# Mutating a minibinder against a metal-binding protein

The surface this binder covers is a patch of loops and helical segments on its target, a metal-binding protein. The binder is a 77-residue miniprotein with three helices. All structures and binding outcomes here come from computation, and none is measured.

Target sequence: MKKTILGFALLTALASAALGGETIEVYKSPDCGCCGKWGEIMKKNGFEIVEHKTNAIIETKNKYGVPLELSSCHTGIVGGYAIEGHVPAEEIKALLAAKPADVVGISVPGMPLGSPGMEQGGIVEDYDVIAFKKDGTSEVFASYKNGKKVK

Starting binder: DKKLRRYQRIKRKLRRKMMKLFKKAKKEGNYDEEEIKKKMRKIKKEFKKKYGLTDEEMNYVDPPHYYENIMQLYLQQ

The predicted pose of the binder on its target:
């Protein structure tokens, strides 16, 4: 009986994943407009979005060990990885495809103008997507110049 | 881009001021978050006035809840 019920639940979960793609659990404040815009962009790129109350933001950052210098306005959780801030959908997809065992997550530190959800006034900052790792080190995962990936 | 470089410079100055506040509080063993938040609000008001920032511009250099989250993360470590 338990094995049959578990098997049905597994099949239901797999069917749900096959229909919608990965789900990002987003921890943000309700009044963060740019966080919401980021979420809409992720939906357009095939992700599902589930938003969580603000009082879990610090708990989530601590659970995943988000480094202070890499912190941003929101934290997304997908595939066991932390997605800190306004990360381009392409980089999230690359992370989930590679499944690196030594990486905890990726971050766009701060809120660079022109990153996804931060499109404002035609100003586009250069920025890096930074991988933070289980051993406490960090490395460049991708680089963006003039809104375009260059590495 | 002079406007972008100006915002980036202001953002860095605000971060330095905020981190100095948090470091001093931690060094002194002062974890009264409401007192620290009061000092943070004073710093934010001074920066907005000093650089003549609109509310929108201020949100770029001081995103909603950003420094409150940084304060909590720093003091917990």

Binder helix 3 initially lies along target S29, D31, I58, L68, S72 and M111, while helix 1 reaches target I123 and E125. Each variant is made from the best design so far, called the parent. Mutations are always in the binder, and target residues are marked as such.

## R15->Y, V61->K and P63->Y

R15, in helix 1, grazes target E69. In helix 3, V61 has no stable contact and P63 rests on target M111. In which direction do these mutations move predicted binding?

Result: Sharply upward. This variant becomes the parent.

Y63 keeps the M111 contact, Y15 grazes target L68, and binder K61 stays uninvolved. Binder Y7 now packs on target L113 and E125, and D62 bonds to the target G33 backbone, though E56 and Y60 lose contacts. A ring may cover methionine better than proline does, but no mutation can be credited alone.

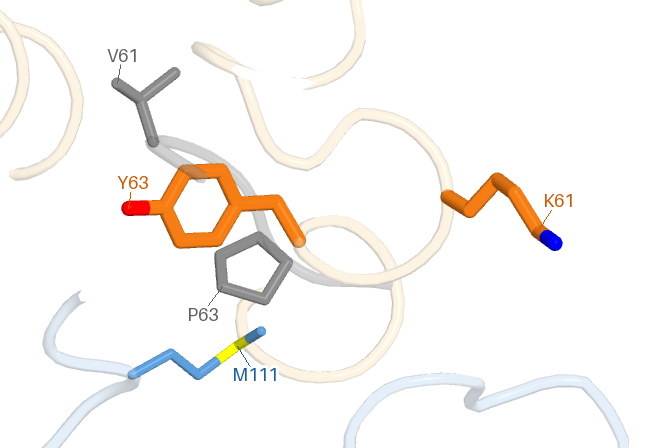
P63->Y and V61->K with target M111; in close-ups, old side chains are gray, new ones orange and target residues blue. Only one of the repeated predictions is pictured each time, with dashes for its possible hydrogen bonds; the discussion ignores those that don't recur across predictions.

## Q76->F

Q76, at the end of helix 3, hydrogen-bonds to target N62. Would this variant be a stronger or weaker candidate?

Result: Weaker, the prediction suggests.

Phenylalanine cannot make that bond and finds no lasting contact. Binder Q77 takes over N62, apparently without making up the loss.

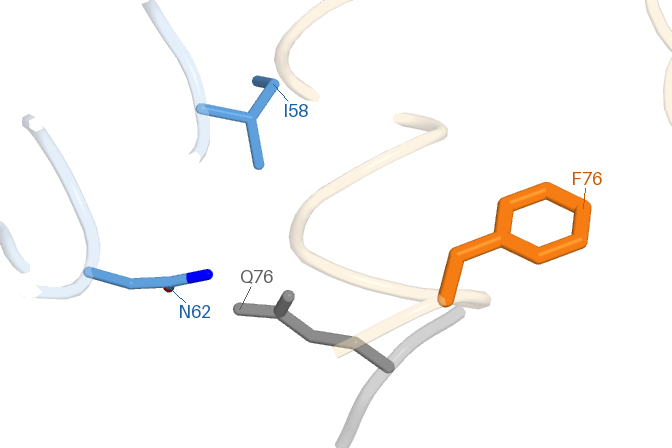
Q76->F with target I58 and N62.

## K3->W, N69->D and L73->M

K3 has no stable contact. In helix 3, N69 and L73 pack on target I58 and K61. N69 also bonds to the target backbone at S72 and C73, and L73 touches target L68. Is predicted binding better after these mutations?

Result: No, it is much worse.

The binder cannot be placed reliably. Aspartate lacks asparagine's hydrogen-bond donor, which may matter against backbone, but the three effects are inseparable.

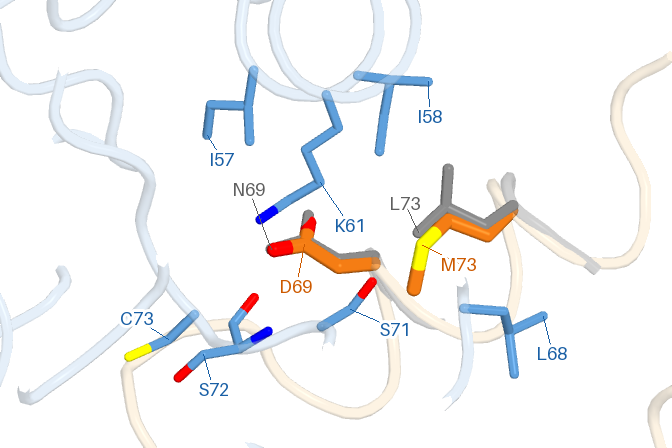
L73->M and N69->D overlaid on the parent's pose, with target I58, K61, L68, S72 and C73.

## D62->F

D62, early in helix 3, packs on target G33 and C34 and hydrogen-bonds to their backbone. Is the variant a stronger predicted binder than the parent?

Result: No, far weaker.

F62 holds no contact, and binder Y63, H65 and N69 lose interactions as residues 60, 61 and 64 gain some. Aspartate probably anchors the binder by accepting bonds from backbone NH groups at the start of a target helix, which a phenyl ring cannot do.

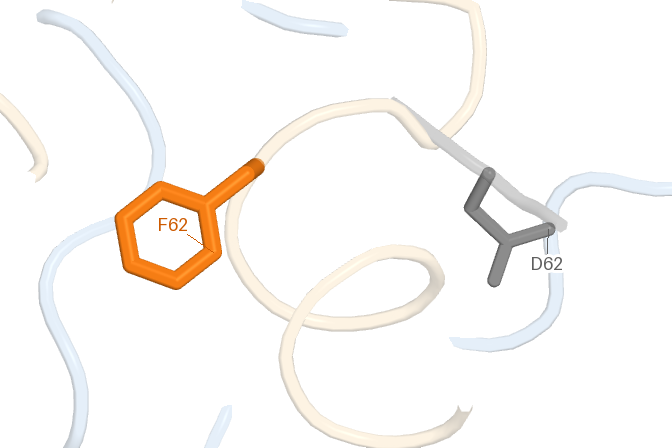
D62->F, with the old binder overlaid on the new pose and no target residue close enough to draw.

## K11->E

K11, in helix 1, forms a salt bridge with target E125. Which way does predicted binding move?

Result: Steeply downward.

The binder adopts a different pose, with E11 hydrogen-bonded to target S29. Turning an attractive charge pair into a repulsive one probably drives helix 1 away from E125.

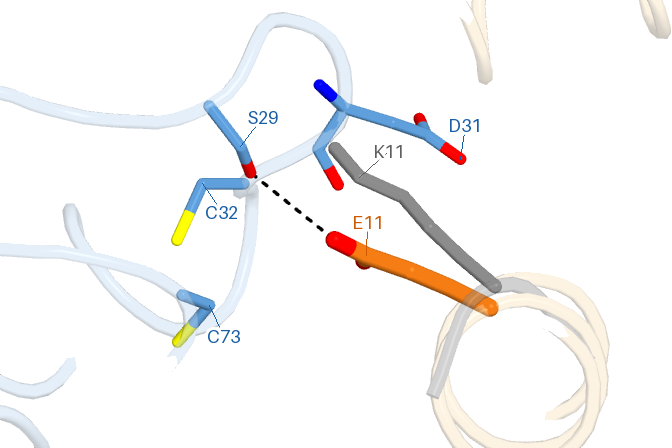
K11->E, with the old binder overlaid on the new pose, beside target S29, D31, C32 and C73.

## K3->N and Q72->L

K3 has no regular partner, while Q72 in helix 3 lies against target I58. Does this pair make a stronger or weaker candidate?

Result: Much weaker, by prediction.

No dependable pose emerges. Leucine might seem a natural match for isoleucine, and the parent's contacts do not explain the loss.

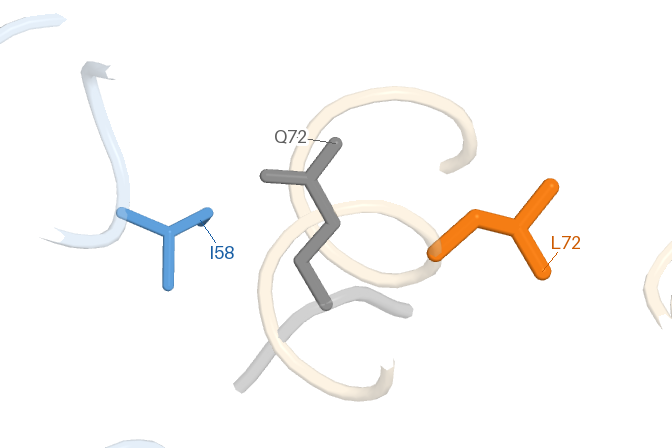
Q72->L with target I58.

## H65->Y, N69->M and Q72->Y

H65, in helix 3, bonds to target S29 and packs on S29, D31 and C32. N69 bonds to the target S72 and C73 backbone, and Q72 touches target I58. Is modelled binding better or not?

Result: Not better, and worse by a wide margin.

Y65 loses histidine's contacts, M69 packs on target K61 and C73 without hydrogen bonds, and Y72 still meets I58. Binder Q76 also lets go of target N62. The lost polar bonds are a plausible cause, with no single mutation isolated.

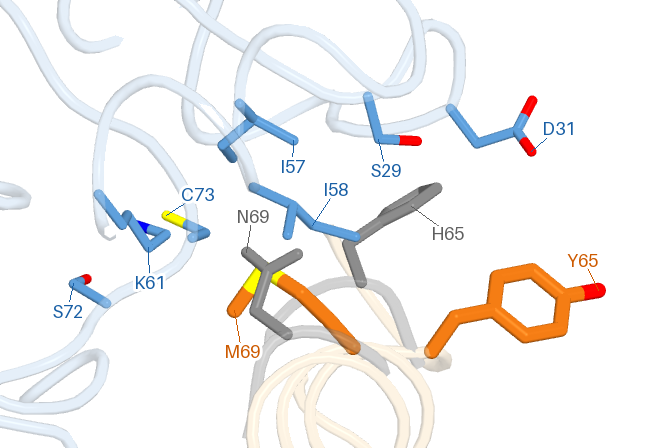
N69->M and H65->Y with target S29, D31, I58, K61, S72 and C73.

## D62->P and Y66->W

D62 holds the target backbone at G33 and C34. Y66, one turn along helix 3, packs on target S72, G110 and M111. Is this variant expected to bind more strongly than the parent?

Result: No, far more weakly.

Its placement is uncertain. Proline removes the carboxylate, as phenylalanine did, and that may suffice whether or not tryptophan fits.

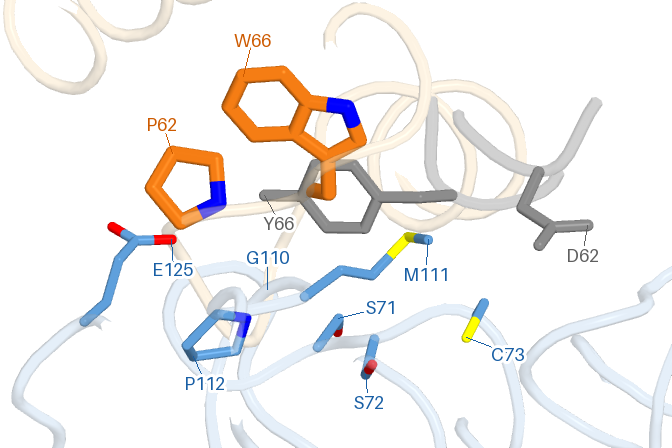
Y66->W and D62->P overlaid on the parent's pose, with target S72, G110 and M111.

## Y63->F and Y66->H

Both tyrosines touch target M111, and Y66 also meets target S72 and G110. What direction does predicted binding take?

Result: Downward.

H66 keeps the same partners, while F63 only brushes M111. Both side chains shrink, so looser packing is a reasonable guess, though either could be responsible.

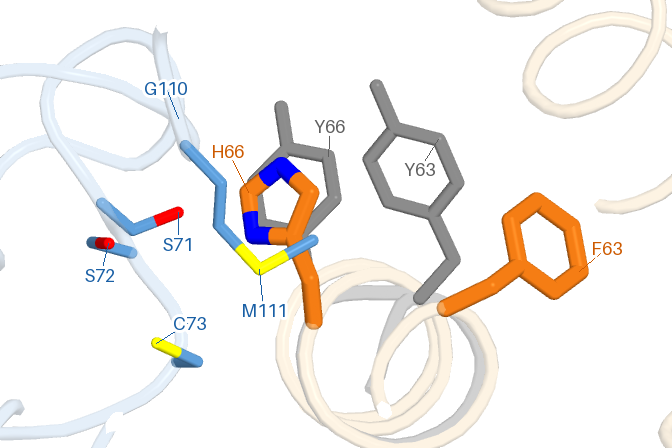
Y66->H and Y63->F with target S72, G110 and M111.

## Y60->L, K61->I and P64->L

These binder residues lie early in helix 3, and none has a persistent target contact in the parent. Is the variant a stronger or weaker candidate?

Result: Far weaker, the model suggests.

No reliable pose is found, and lost contacts cannot explain why. Together the mutations may disturb the segment that positions binder D62 and H65.

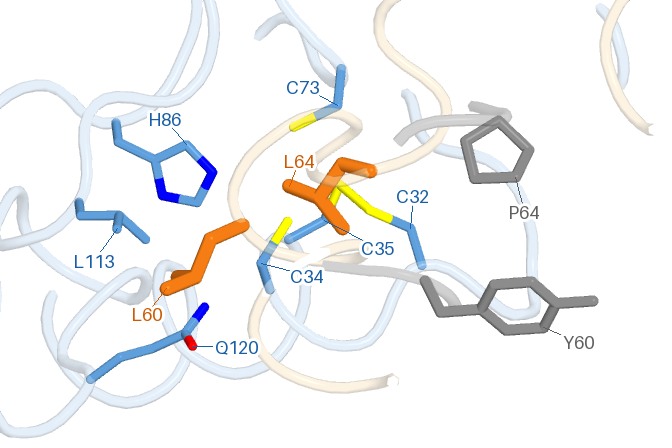
P64->L and Y60->L overlaid on the parent's pose, with target C32, C34, H86, L113 and Q120.

## I70->L

I70, in helix 3, packs on target L68. Is predicted binding better after this mutation?

Result: Not better; about unchanged. The parent stays.

L70 keeps that contact, and binder Y66 adds one with target C73. Either of these similarly sized hydrophobic side chains seems to serve.

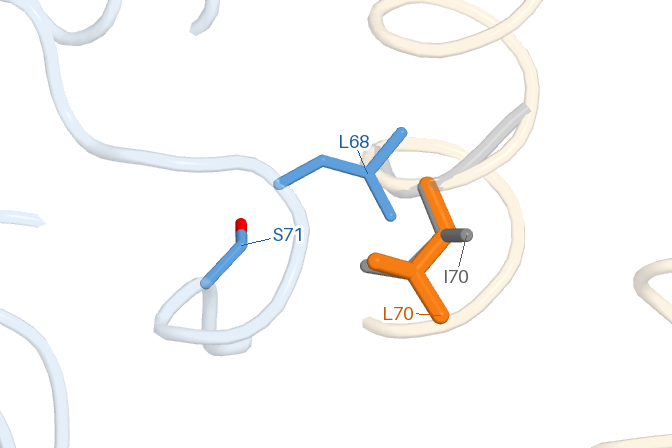
I70->L with target L68 and S71.

## Y7->H and E56->L

Y7, in helix 1, lies across target L113, I123 and E125. E56, in the loop before helix 3, bonds through its backbone to target Q120. Is the variant a stronger predicted binder than the parent?

Result: No, much weaker.

H7 no longer reaches I123, and L56 loses contact. A smaller, more polar ring may cover this partly hydrophobic patch poorly, but the loop mutation could matter as much.

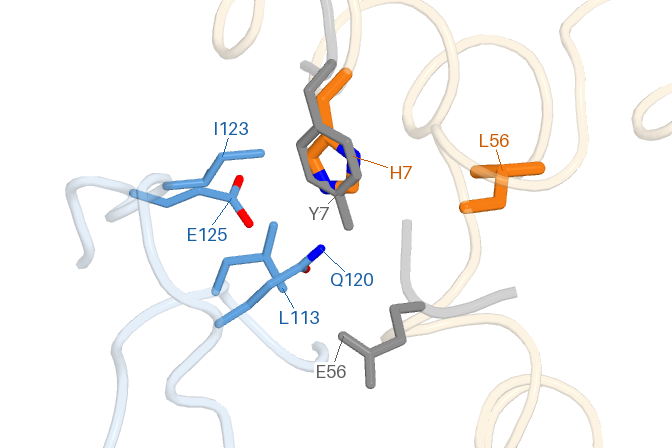
Y7->H and E56->L with target L113, Q120, I123 and E125.

## N59->R and Y66->Q

Loop residue N59 skims target M111, M118 and Q120, while Y66 packs on target S72, G110 and M111. How does computed binding shift?

Result: Strongly downward.

The complex has no trustworthy pose. Glutamine gives up the ring's broad face and arginine adds bulk and charge, so either could be the cause.

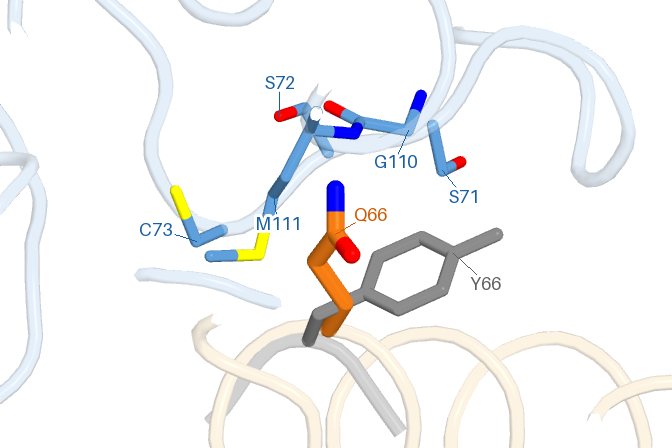
Y66->Q overlaid on the parent's pose, with target S72, G110 and M111.

## L73->E

L73 sits among target I58, K61 and L68. Would this variant be a stronger or weaker candidate?

Result: It is predicted to be far weaker.

The binder has no convincing placement. Although target K61 offers an opposite charge, the site probably needs close hydrophobic packing, and burying a carboxylate there would be costly.

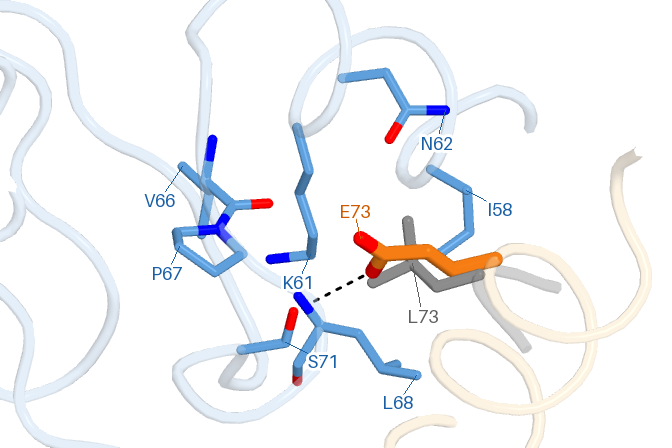
L73->E with target I58, K61 and L68.

## I10->V

I10, in helix 1, makes no sustained target contact. Is predicted binding better with valine?

Result: Better, yes. This variant becomes the parent.

V10 also stays off the target, but binder K3 gains a bond to the target G121 backbone and N59 packs on target Q120. The effect seems indirect, perhaps a small adjustment in how helix 1 sits.

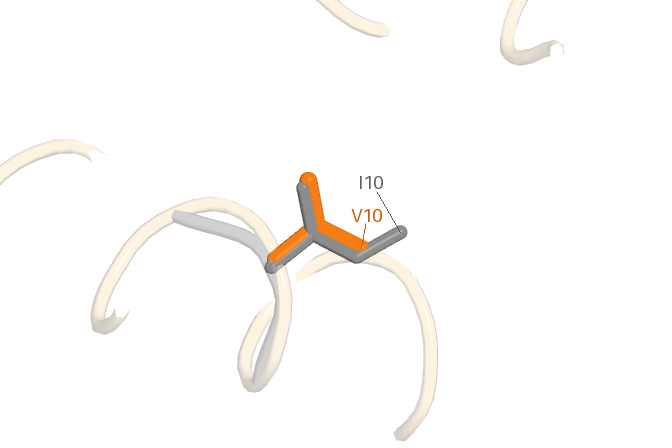
I10->V, with no target residue near enough to draw.

## Q72->K

Q72 packs on target I58. Is this variant expected to be a stronger binder than the parent?

Result: No, a far weaker one.

K72 hardly reaches I58, and distant binder residues K3, E56 and N59 lose interactions with target G121 and Q120. Glutamine may offer a particular fit here, since variants containing leucine or tyrosine also lose ground, though only lysine is tested alone.

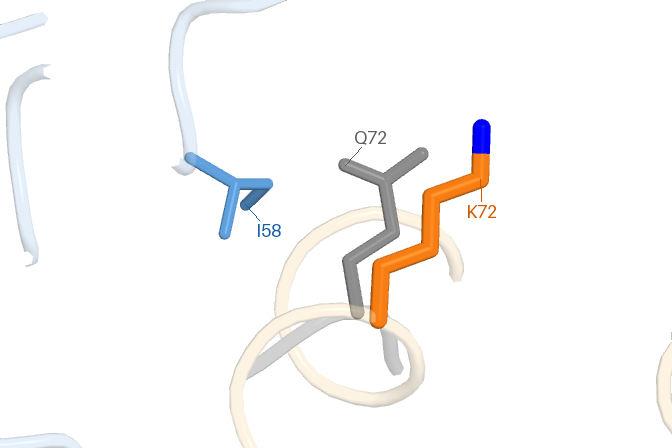
Q72->K with target I58.

## K44->M and P64->L

Neither K44 in helix 2 nor P64 in helix 3 keeps contact with the target. Which way does predicted binding go?

Result: Upward. Both mutations pass into the new parent.

Neither new side chain engages the target. Binder E56 gains a backbone-to-backbone bond with target G121, while E57 and N59 lose contacts, so the cause is unclear. Leucine at 64 is evidently tolerated here, so it need not explain the earlier loss alongside Y60->L and K61->I.

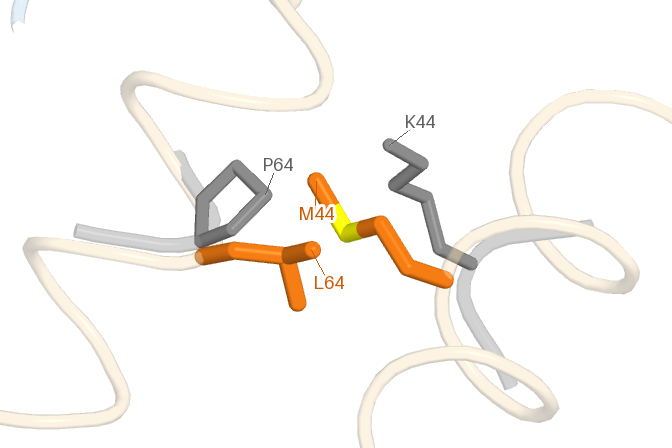
K44->M and P64->L, with no target residue within drawing range.

## K11->L, Y66->K and Q77->T

K11 pairs with target E125, Y66 packs on target S72, G110 and M111, and terminal Q77 grazes target L68. Is this a stronger or weaker candidate?

Result: Much weaker, as modelled.

L11 forfeits the salt bridge, K66 keeps tyrosine's partners, and T77 loses touch. The missing charge pair and missing ring are both plausible causes.

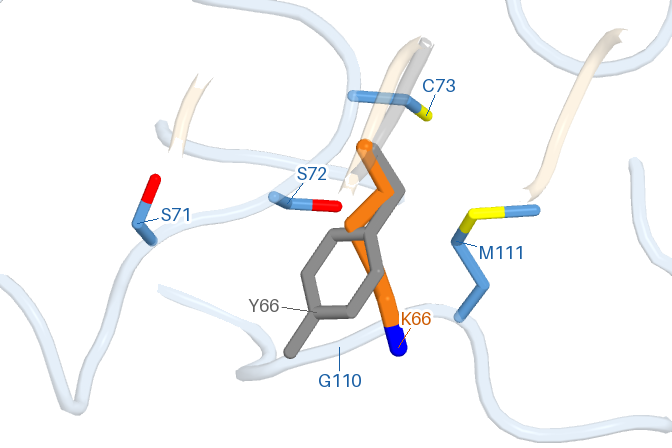
Y66->K with target S72, G110 and M111.

## K11->R and D62->R

K11 bridges to target E125. D62 packs on target C32, G33 and C34 and bonds to the backbone of the last two. Is predicted binding better or not?

Result: No, it is far worse.

R11 preserves the salt bridge. R62 packs on target C34, M111 and M118, but loses the backbone bonds and brings a like charge near target K37. Binder E56 and H65 also lose bonds. D62->R is the likelier cause, consistent with the other replacements at 62.

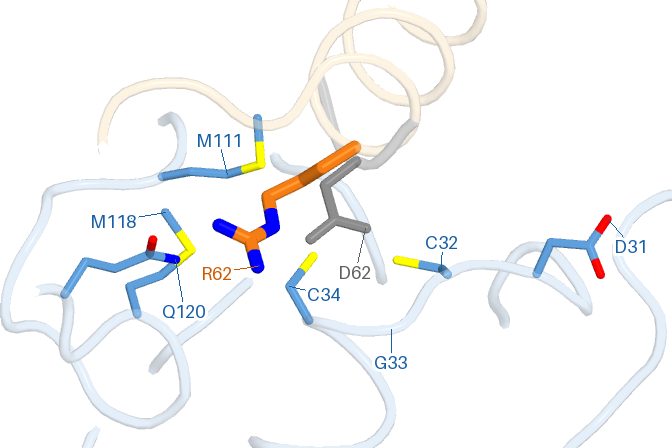
D62->R with target C32, G33, C34, M111 and M118.

## The final design and what the target wants

The best design carries I10->V, R15->Y, K44->M, V61->K, P63->Y and P64->L. It has a confidently modelled interface and is predicted to bind far better than the start.

Final binder: DKKLRRYQRVKRKLYRKMMKLFKKAKKEGNYDEEEIKKKMRKIMKEFKKKYGLTDEEMNYKDYLHYYENIMQLYLQQ

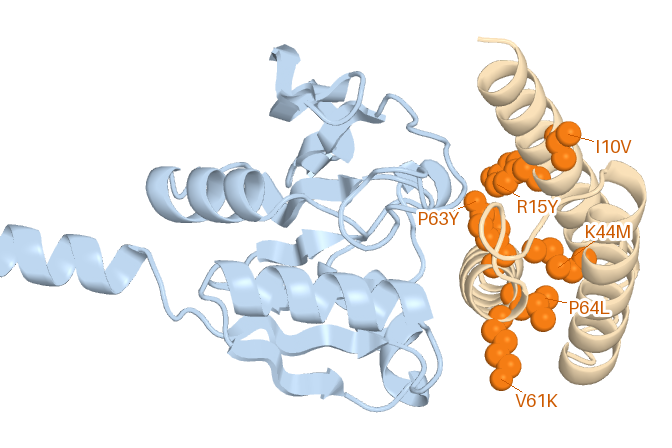
The final complex, with the target pale blue, the binder pale orange and side chains that differ from the start as orange spheres.

The predictions favor a helix 3 that mixes precise polar bonds with packing. Single mutations support aspartate at 62 for the target G33 and C34 backbone, leucine at 73 among target I58, K61 and L68, and glutamines at 72 and 76 for target I58 and N62. Position 70 accepts isoleucine or leucine. Helix 1 is best served by a positive charge at 11, facing target E125.

Combined mutations give less direct support for tyrosines at 63 and 66 around target M111, tyrosine at 7 over target L113 and I123, histidine at 65 beside target S29 and D31, and asparagine at 69 against the target S72 and C73 backbone.

The predictions disfavor a negative charge at 11 or 73, lysine at 72, and trading the hydrogen bonds at 62 or 76 for hydrophobic bulk. They favor keeping these contacts intact while exploring positions away from the target, where gains are possible but harder to explain.